# Reading a minibinder interface through its substitutions

The target is a pyridoxamine 5'-phosphate oxidase Alr4036 family FMN-binding domain-containing protein from Pseudomonadota.

Target sequence: MLTDAVTNRSSPFRIPVFSCGSEDNIESRIVVLRKSDEQNNLVQFHSDIRSDKIKILEKNPNSSMLFYDKDEKIQVRLKVEAIINHNNDITKQSWEKTQHISRKCYLVDNGPGTESDIPTSGLKPELDNFDYTKEQSEEGYKNFTVIQCKIKSMEWLYLAAKGHRRARFDIDNSKDTWLVP

Starting binder: SHHHLDEDQIEQFKELFEKYGVYNEKLFEEFVALVNLYLSMSSHDDFADYMDVAVDEVENFFEKNPLDLSEEEKEEFLDEVLEVLFKVFFPGQ

Predicted complex (target, then binder):
């Protein structure tokens, strides 16, 4: 289901809620599931290094994710440890696969020295085999992060007409437990 | 404004729908509501993250609401819609 959500834009599991925070300040937002690695129990999404969630995660990487599909009547809850990747091989690989319109989001800066419009340089795309957005892509990459979420436990709930089923999978302890709904 | 579409922004989208002959009042109201949802969810700290989500949701919207367009026209329409969407999320950029 999570692997399908990475490639299936219509899957509601593609847009989970990611929650992070500490004692008095817990915040939730929708993120886009970009990768699911079942072998390593990882899921990934992208974030901007300037976002508040990065500061929160630097202090406390323990977070949760909520997936819900109302049509299949399935809820999945993950407890995760979030690992921030910035300017490394992981971000380079993800950046290469990121659509140009999404890359533009990382070009925008609230401070001086960055603009949504790149000044005309006079250079033509034929000089480097890239279109006019090459400079935009490189500048935006500096703000691009990949959040790797290491799954510590997964709780699955299925709401069936004949009854509910619930299970928890504790990855760190290799323990599977059926739970009462 | 980063909380909802203003009148000029709504008109820009409407002109795109009309340009491609796909304007329908109910469809357009649903599209505007979708964009406003993601604008209202965004904050000053998470604008880029929510733009990324909004792009996916707009693409999903037109997959669930097929338009009477050729594949080439669909790509052109969507590219123009996404460019307006970007300017809505990052005005003056």
């Amino acid at each position: 289901m999570l692997t399908d959500a990475v490639t299936n834009r219509s899957s509601p599991f593609r847009i989970p809620v990611f929650s992070c925070g500490s004692e008095d300040n817990i915040e939730s937002r929708i993120v886009v599931l970009r990768k699911s690695d079942e072998q390593n129990n990882l899921v990934q999404f992208h974030s901007d290094i300037r976002s508040d969630k990065i500061k929160i995660l630097e202090k406390n990487p323990n977070s949760s994710m909520l997936f819900y599909d109302k049509d299949e009547k399935i809820q999945v809850r993950l407890k995760v440890e979030a690992i921030i990747n910035h300017n490394n091989d992981i971000t380079k690989q993800s950046w290469e696969k990121t659509q140009h319109i999404s890359r533009k989001c990382y070009l925008v800066d609230n401070g001086p020295g960055t603009e949504s419009d790149i000044p005309t340089s006079g250079l033509k795309p034929e000089l480097d085999n890239f279109d006019y957005t090459k400079e935009q892509s490189e500048e935006g990459y500096k703000n691009f992060t990949v959040i790797q979420c290491k799954i510590k436990s997964m709780e699955w709930l299925y709401l069936a007409a004949k009854g509910h089923r619930r299970a928890r999978f504790d990855i760190d302890n290799s323990k599977d437990t059926w739970l009462v709904p | 404004s980063h909380h909802h579409l203003d009148e000029d922004q709504i008109e820009q989208f409407k002109e795109l729908f009309e340009k491609y002959g796909v304007y329908n009042e109910k469809l357009f109201e649903e599209f505007v509501a979708l964009v406003n949802l993601y604008l209202s969810m965004s904050s000053h700290d998470d604008f880029a993250d929510y733009m990324d989500v909004a792009v996916d949701e707009v693409e999903n919207f037109f997959e669930k609401n097929p338009l009477d367009l050729s594949e080439e026209e669909k790509e052109e329409f969507l590219d123009e819609v996404l460019e307006v969407l970007f300017k809505v999320f990052f005005p003056g950029q």

All structures and binding outcomes here are computed predictions, not experimental measurements.

## Helix 3 and its flanking helices

Problem: Would M41V with F86W hurt the starting binder's predicted grip on the target?

Solution: Yes, binding is predicted to weaken. Binder M41 rests against target I30, and binder F86 against target I101 and K104. Valine may reach too little or tryptophan fill too much, but the mutant cannot be placed reliably enough to tell. The starting binder remains the parent, the best design so far, on which each mutant is built.

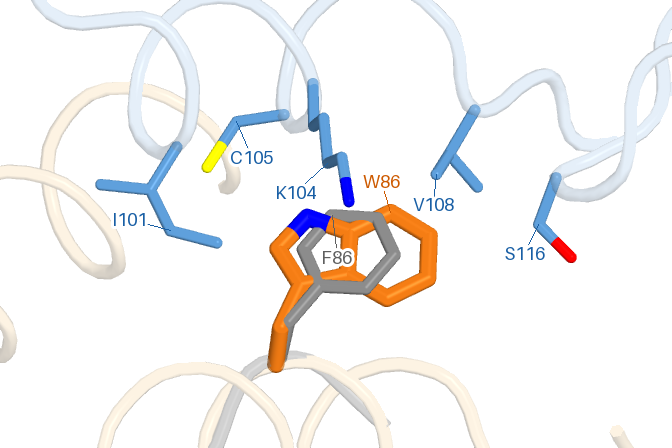
F86W is overlaid on the parent's pose, with the old side chain gray, the new one orange, and target residues including I101, K104 and C105 blue. Each close-up shows one of several predicted models, with close polar atoms joined by dashes; a bond that most other predictions lack is treated as absent in the text.

Problem: How is the D52L, E57Q mutant expected to bind compared with the parent?

Solution: More tightly, by prediction. Binder position 52 trades a salt bridge to target R34 and a hydrogen bond to target S102 for packing against target S102 and C105. Binder Q57 settles onto target I15, which glutamate only grazed. The added packing may outweigh the losses, which include binder D46's salt bridge to target K53. Both substitutions are carried forward.

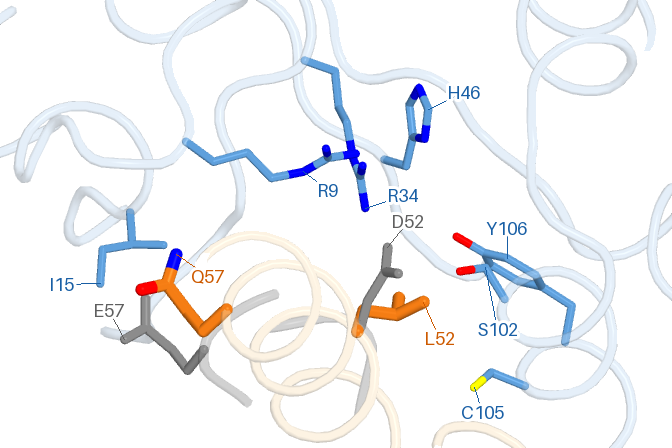
D52L and E57Q appear with target I15, R34, S102 and C105.

Problem: Is the predicted effect of Y50V with F86Q on affinity positive, negative, or null?

Solution: Negative. Binder Y50 lies on target I30, while binder F86 covers target I101, K104 and C105. Neither replacement keeps a lasting contact, and the binder shifts. One or both rings probably help seat it, and the parent keeps them.

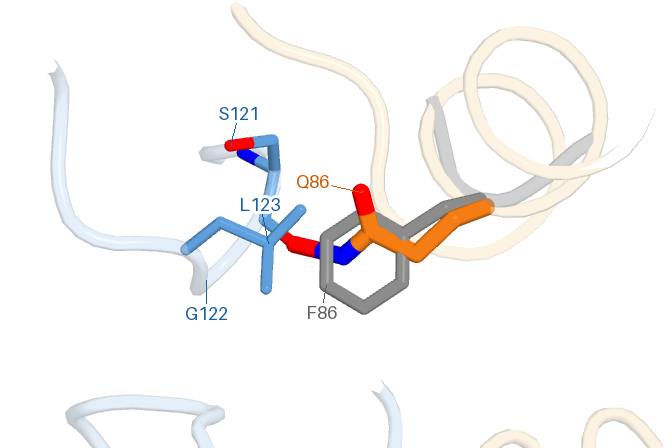
F86Q is shown near target S121, G122 and L123, with the parent overlaid on the mutant's pose.

## The inward face of helix 3

Problem: Would L52Y with V53W loosen the binder's modelled hold?

Solution: Yes, predicted binding falls sharply. Binder L52 fits against target S102 and C105, and binder V53 against target I30 and V32. Large rings may overcrowd this face, although the mutant yields no trustworthy pose in which to check that.

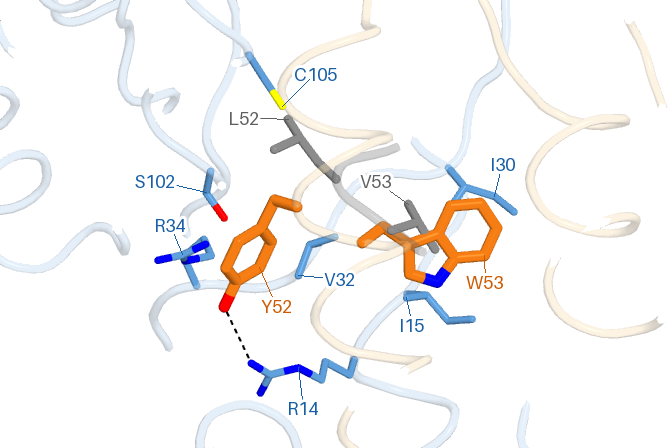
L52Y and V53W appear with target I30, V32, S102 and C105.

Problem: How should the D49R, E59L mutant bind relative to the parent?

Solution: Far more weakly, the prediction says. Binder D49 pairs with target K53, while binder E59 pairs with target R9 and hydrogen-bonds to target Q99. The mutant's placement is uncertain, but reversing one charge and removing the other plausibly spoils the match to these basic residues.

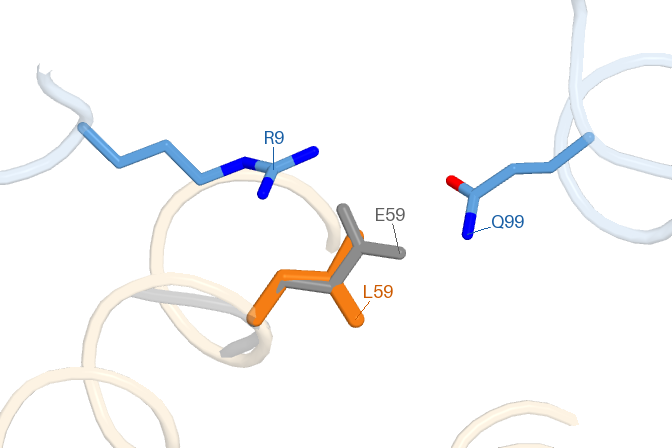
E59L is overlaid on the parent's pose beside target R9 and Q99.

Problem: Do V55Q and D56F raise, lower, or preserve predicted affinity?

Solution: They lower it. Binder position 55 exchanges packing on target I101 for a hydrogen bond to target S102. Binder F56 touches target R9, R14, I15 and V32, but lacks aspartate's salt bridges to the arginines. The new contacts seem not to repay what is lost.

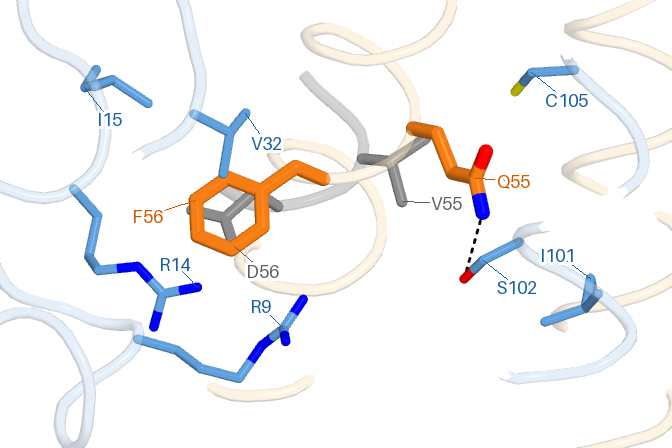
V55Q and D56F appear with target R9, R14, I101 and S102.

## The start of helix 3

Problem: Would F47R with A48V weaken predicted binding?

Solution: No, it is predicted to improve greatly. Binder V48 reaches target C105, where alanine made no lasting contact, while position 47 stays off the target with either side chain. Nearby, binder D45 gains a hydrogen bond to the backbone of target D52 and binder Y50 meets target R29, though binder L52 leaves target C105. Valine may fill a gap, but an indirect contribution from arginine cannot be excluded. Both substitutions join the parent.

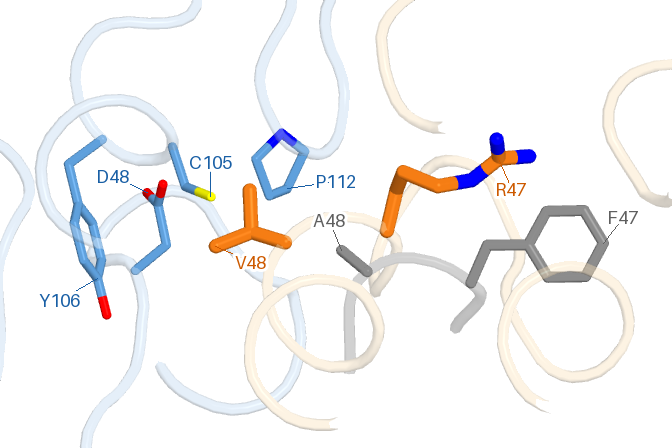
F47R and A48V appear with target D48, C105, Y106 and P112.

Problem: How does the D49L, Y50F mutant compare with the parent in modelled binding?

Solution: It is predicted to bind more weakly. Binder L49 lies against target R29 and V31 but forfeits the salt bridge to target K53. Without tyrosine's hydroxyl, binder F50 makes no hydrogen bond to the backbone of target I30 and hardly touches that residue. Binder D46 picks up target K53, apparently without making up the difference.

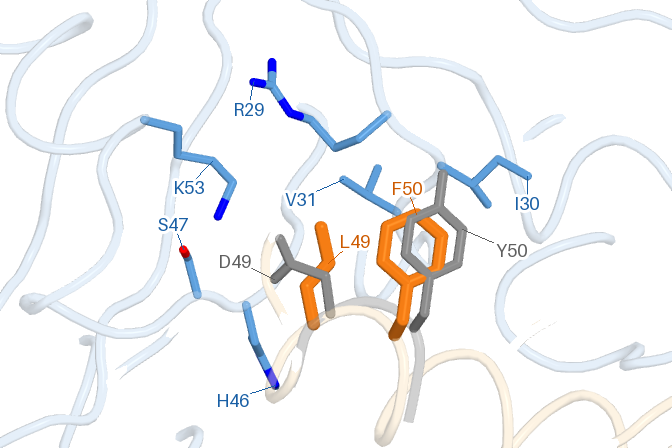
D49L and Y50F appear with target R29, I30, V31 and K53.

## The central contacts and surrounding loops

Problem: Is the computed effect of V53M with Q93H on affinity positive, negative, or null?

Solution: Strongly negative. Binder position 53 still touches target I30, V31 and V32, and position 93 still touches target V108. Binder Y50 loses its packing on target I30, and binder D45 its hydrogen bond to target D52, but the contacts do not readily explain so large a drop.

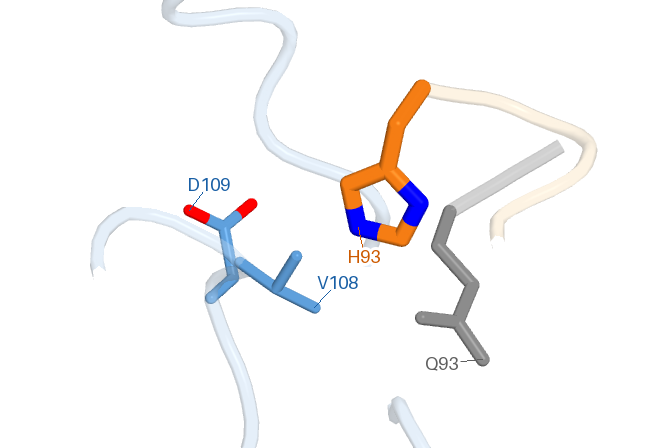
Q93H is shown beside target V108 and D109, with the parent overlaid on the mutant's pose.

Problem: Would D45G with F86D hurt the binder's predicted grip?

Solution: Yes, severely. Binder G45 escapes the like charges of target E27 and D52 but loses the hydrogen bond to the latter's backbone. Binder F86 spans target I101, K104, C105, V108 and L123, whereas aspartate only skims V108, and the binder moves. A short, charged side chain probably suits this largely nonpolar patch poorly.

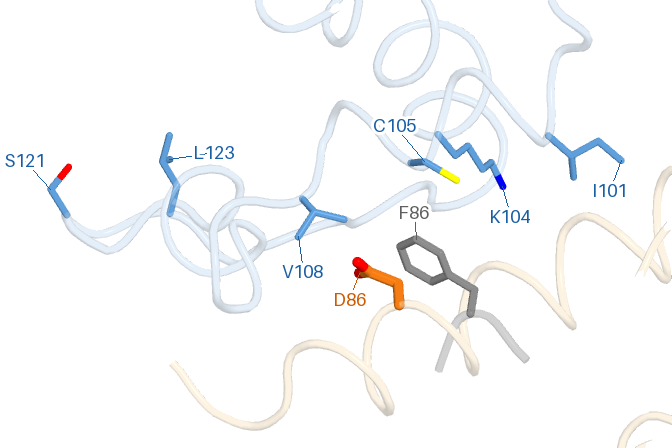
F86D appears with target I101, K104, C105, V108 and L123.

## The middle of helix 3

Problem: How is the L52P, D56T mutant expected to bind next to the parent?

Solution: Much more weakly, by prediction. Binder position 52 loses target S102, and binder T56 touches target R14 without aspartate's salt bridges to target R9 and R14. Proline also lacks the backbone NH that a helix uses for hydrogen bonding, so distortion may compound the lost charge.

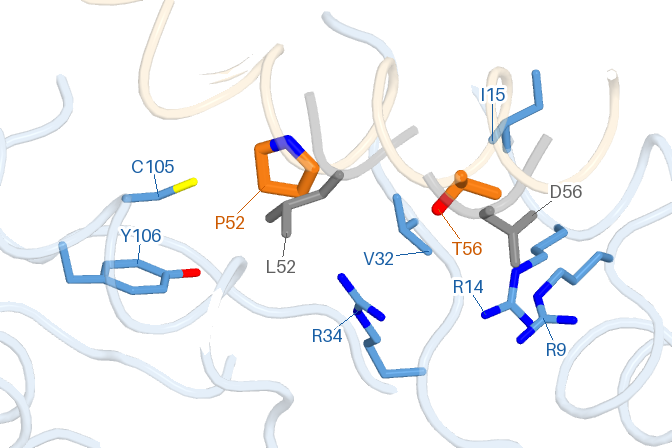
L52P and D56T appear with target R9, R14, V32 and R34.

Problem: Do M51N and V53Y help, harm, or preserve modelled affinity?

Solution: They harm it greatly. Binder N51 scarcely reaches target C105, where methionine was seated. Binder Y53 touches target I15 and I30 but gives up target V31 and V32, and the binder changes position. Both lost nonpolar contact and excess bulk could contribute.

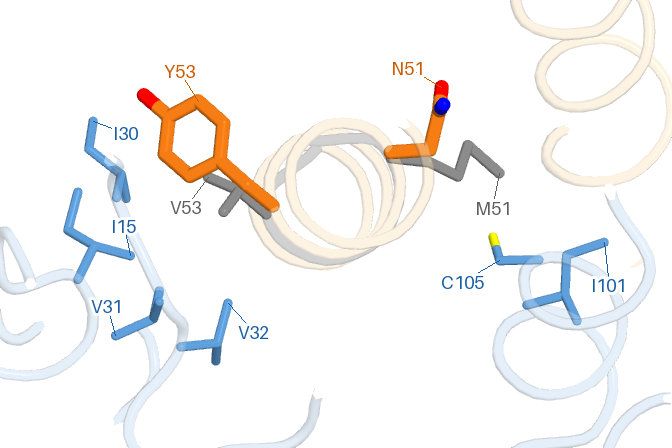
M51N and V53Y appear with target I15, I30, V32 and C105.

Problem: Would M51F with L52E loosen the binder's predicted hold?

Solution: No, it is expected to tighten. Binder F51 keeps target C105 and adds target I101. Where leucine only leaned on target S102, binder E52 forms a salt bridge with target R34, hydrogen-bonds to target S102 and Y106, and lies along target C105 and Y106. Glutamate seems to combine aspartate's polar bonding with leucine's packing, though its share of the gain is not isolated. Both substitutions are carried forward.

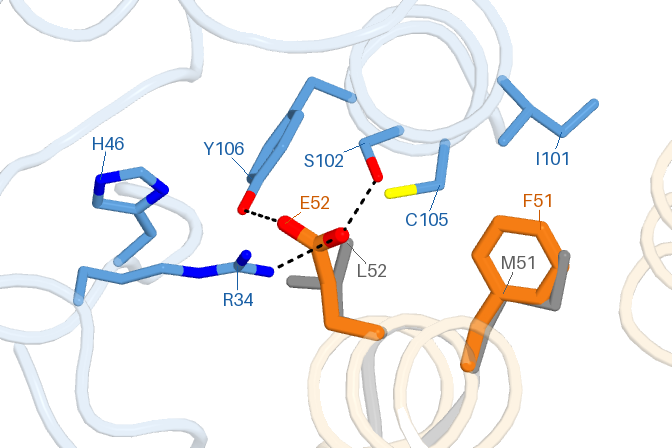
M51F and L52E appear with target R34, I101, S102, C105 and Y106.

## Along helix 3 and across to helix 4

Problem: How should the N60S, F90V mutant bind compared with the parent?

Solution: It is predicted to bind more weakly. Binder position 60 moves its hydrogen bond from the backbone of target S10 to that of target R9. In the binder's tail, V90 touches target S121 instead of the C105 and V108 covered by phenylalanine. Binder F86 and Q93 also lose target V108, so uncovering that patch is a plausible cause.

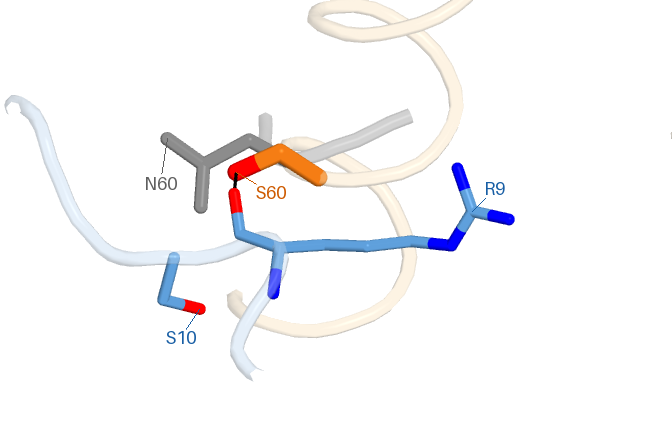
N60S appears with target R9 and S10.

Problem: Is the predicted effect of V53W with N60S on affinity positive, negative, or null?

Solution: Strongly negative. Binder S60 again switches its hydrogen bond to target R9. Binder W53 keeps target I30 and V32 but loses target V31, while binder Y50 loses its packing and hydrogen bond to target I30. Every mutant with a ring at position 53 fares far worse, suggesting that bulk here unseats neighbouring contacts.

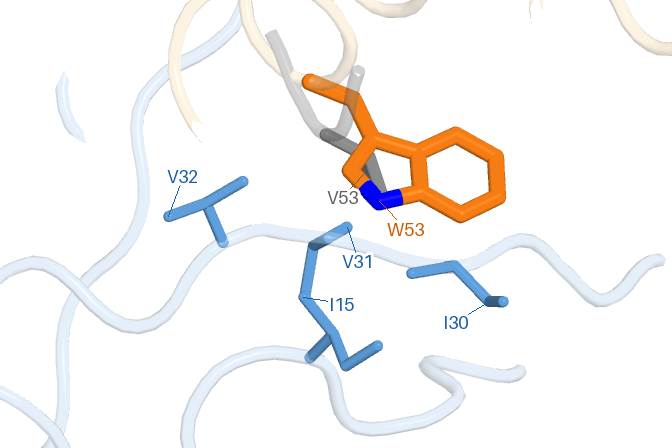
V53W appears with target I15, I30, V31 and V32.

Problem: Would V22L with V53L hurt the binder's modelled grip?

Solution: No, predicted binding holds about steady, and the parent stays. Binder position 22 has no stable target contact before or after. Binder L53 keeps target I30 and V32 while losing target V31, and binder D49 gains a hydrogen bond to target S47. Leucine seems tolerable, though the contacts do not clearly show why this mutant fares better than the one with methionine.

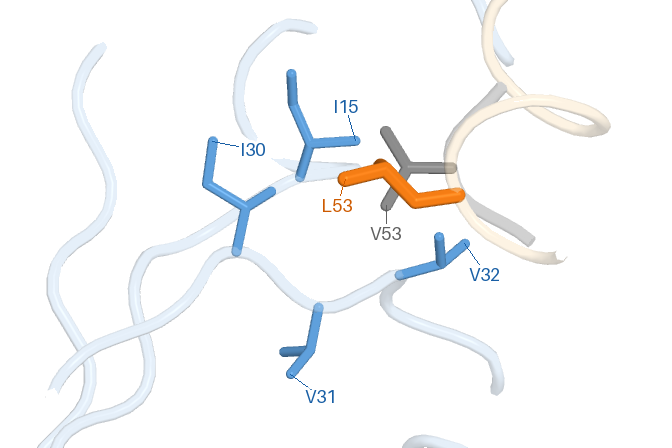
V53L appears with target I15, I30, V31 and V32.

Problem: How is the N60E, L82F mutant expected to bind relative to the parent?

Solution: About equally, by prediction, so neither substitution is kept. Binder E60 rests on target S10, giving up asparagine's hydrogen bond there and its contact with target R9. Binder F82 meets target I101 as leucine does. The binder's tail gains contact with target S121 while binder F86 and Q93 leave target V108, changes that may offset each other.

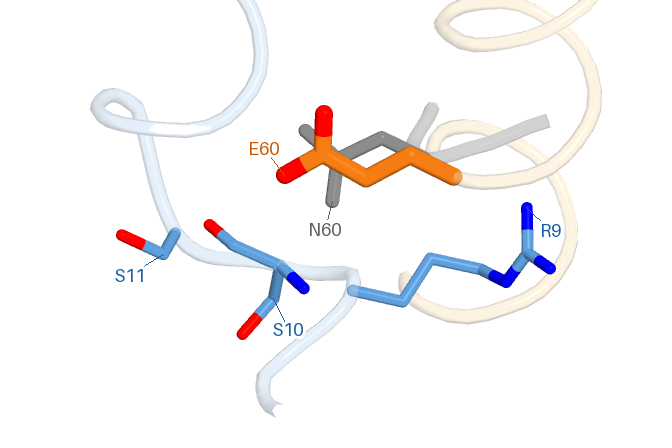
N60E appears with target R9, S10 and S11.

## The whole interface

The best design overall is the M51F, L52E mutant, predicted to bind far better than the starting binder. Relative to that start, it carries F47R, A48V, M51F, D52E and E57Q.

Final binder: SHHHLDEDQIEQFKELFEKYGVYNEKLFEEFVALVNLYLSMSSHDDRVDYFEVAVDQVENFFEKNPLDLSEEEKEEFLDEVLEVLFKVFFPGQ

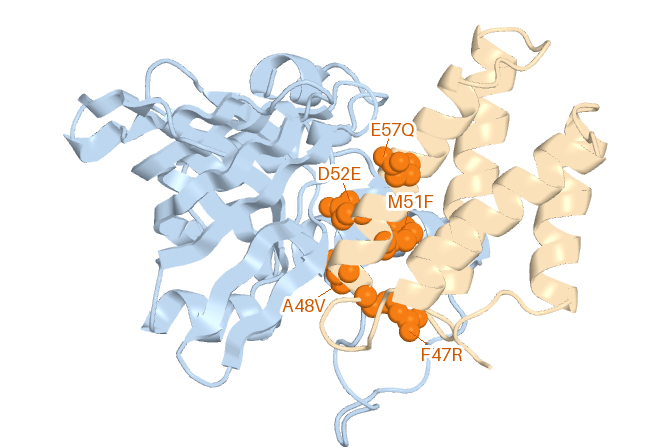
The final complex shows the target in pale blue and the binder in pale orange, with side chains that differ from the start as orange spheres.

The predictions favor a binder whose helix 3 offers acidic side chains to the target's basic ones: binder D49 to target K53, binder E52 to target R34, binder D56 to target R9 and R14, and binder E59 and E63 to target R9. From helix 4, binder E83 likewise pairs with target K104.

They also favor nonpolar cover over target I101, C105 and V108, supplied by binder V48, F51, V55, L82, F86 and F90. Against target I30 to V32, they prefer a branched aliphatic residue, valine or leucine, at binder position 53, and a tyrosine at position 50 that can both pack and hydrogen-bond.

Because the substitutions come in pairs, advice on single positions is an inference. With that caution, the predictions argue against rings or methionine at binder position 53, proline within helix 3, removing the acids at 49, 56 and 59, and replacing the phenylalanines at 86 and 90 with smaller or polar side chains.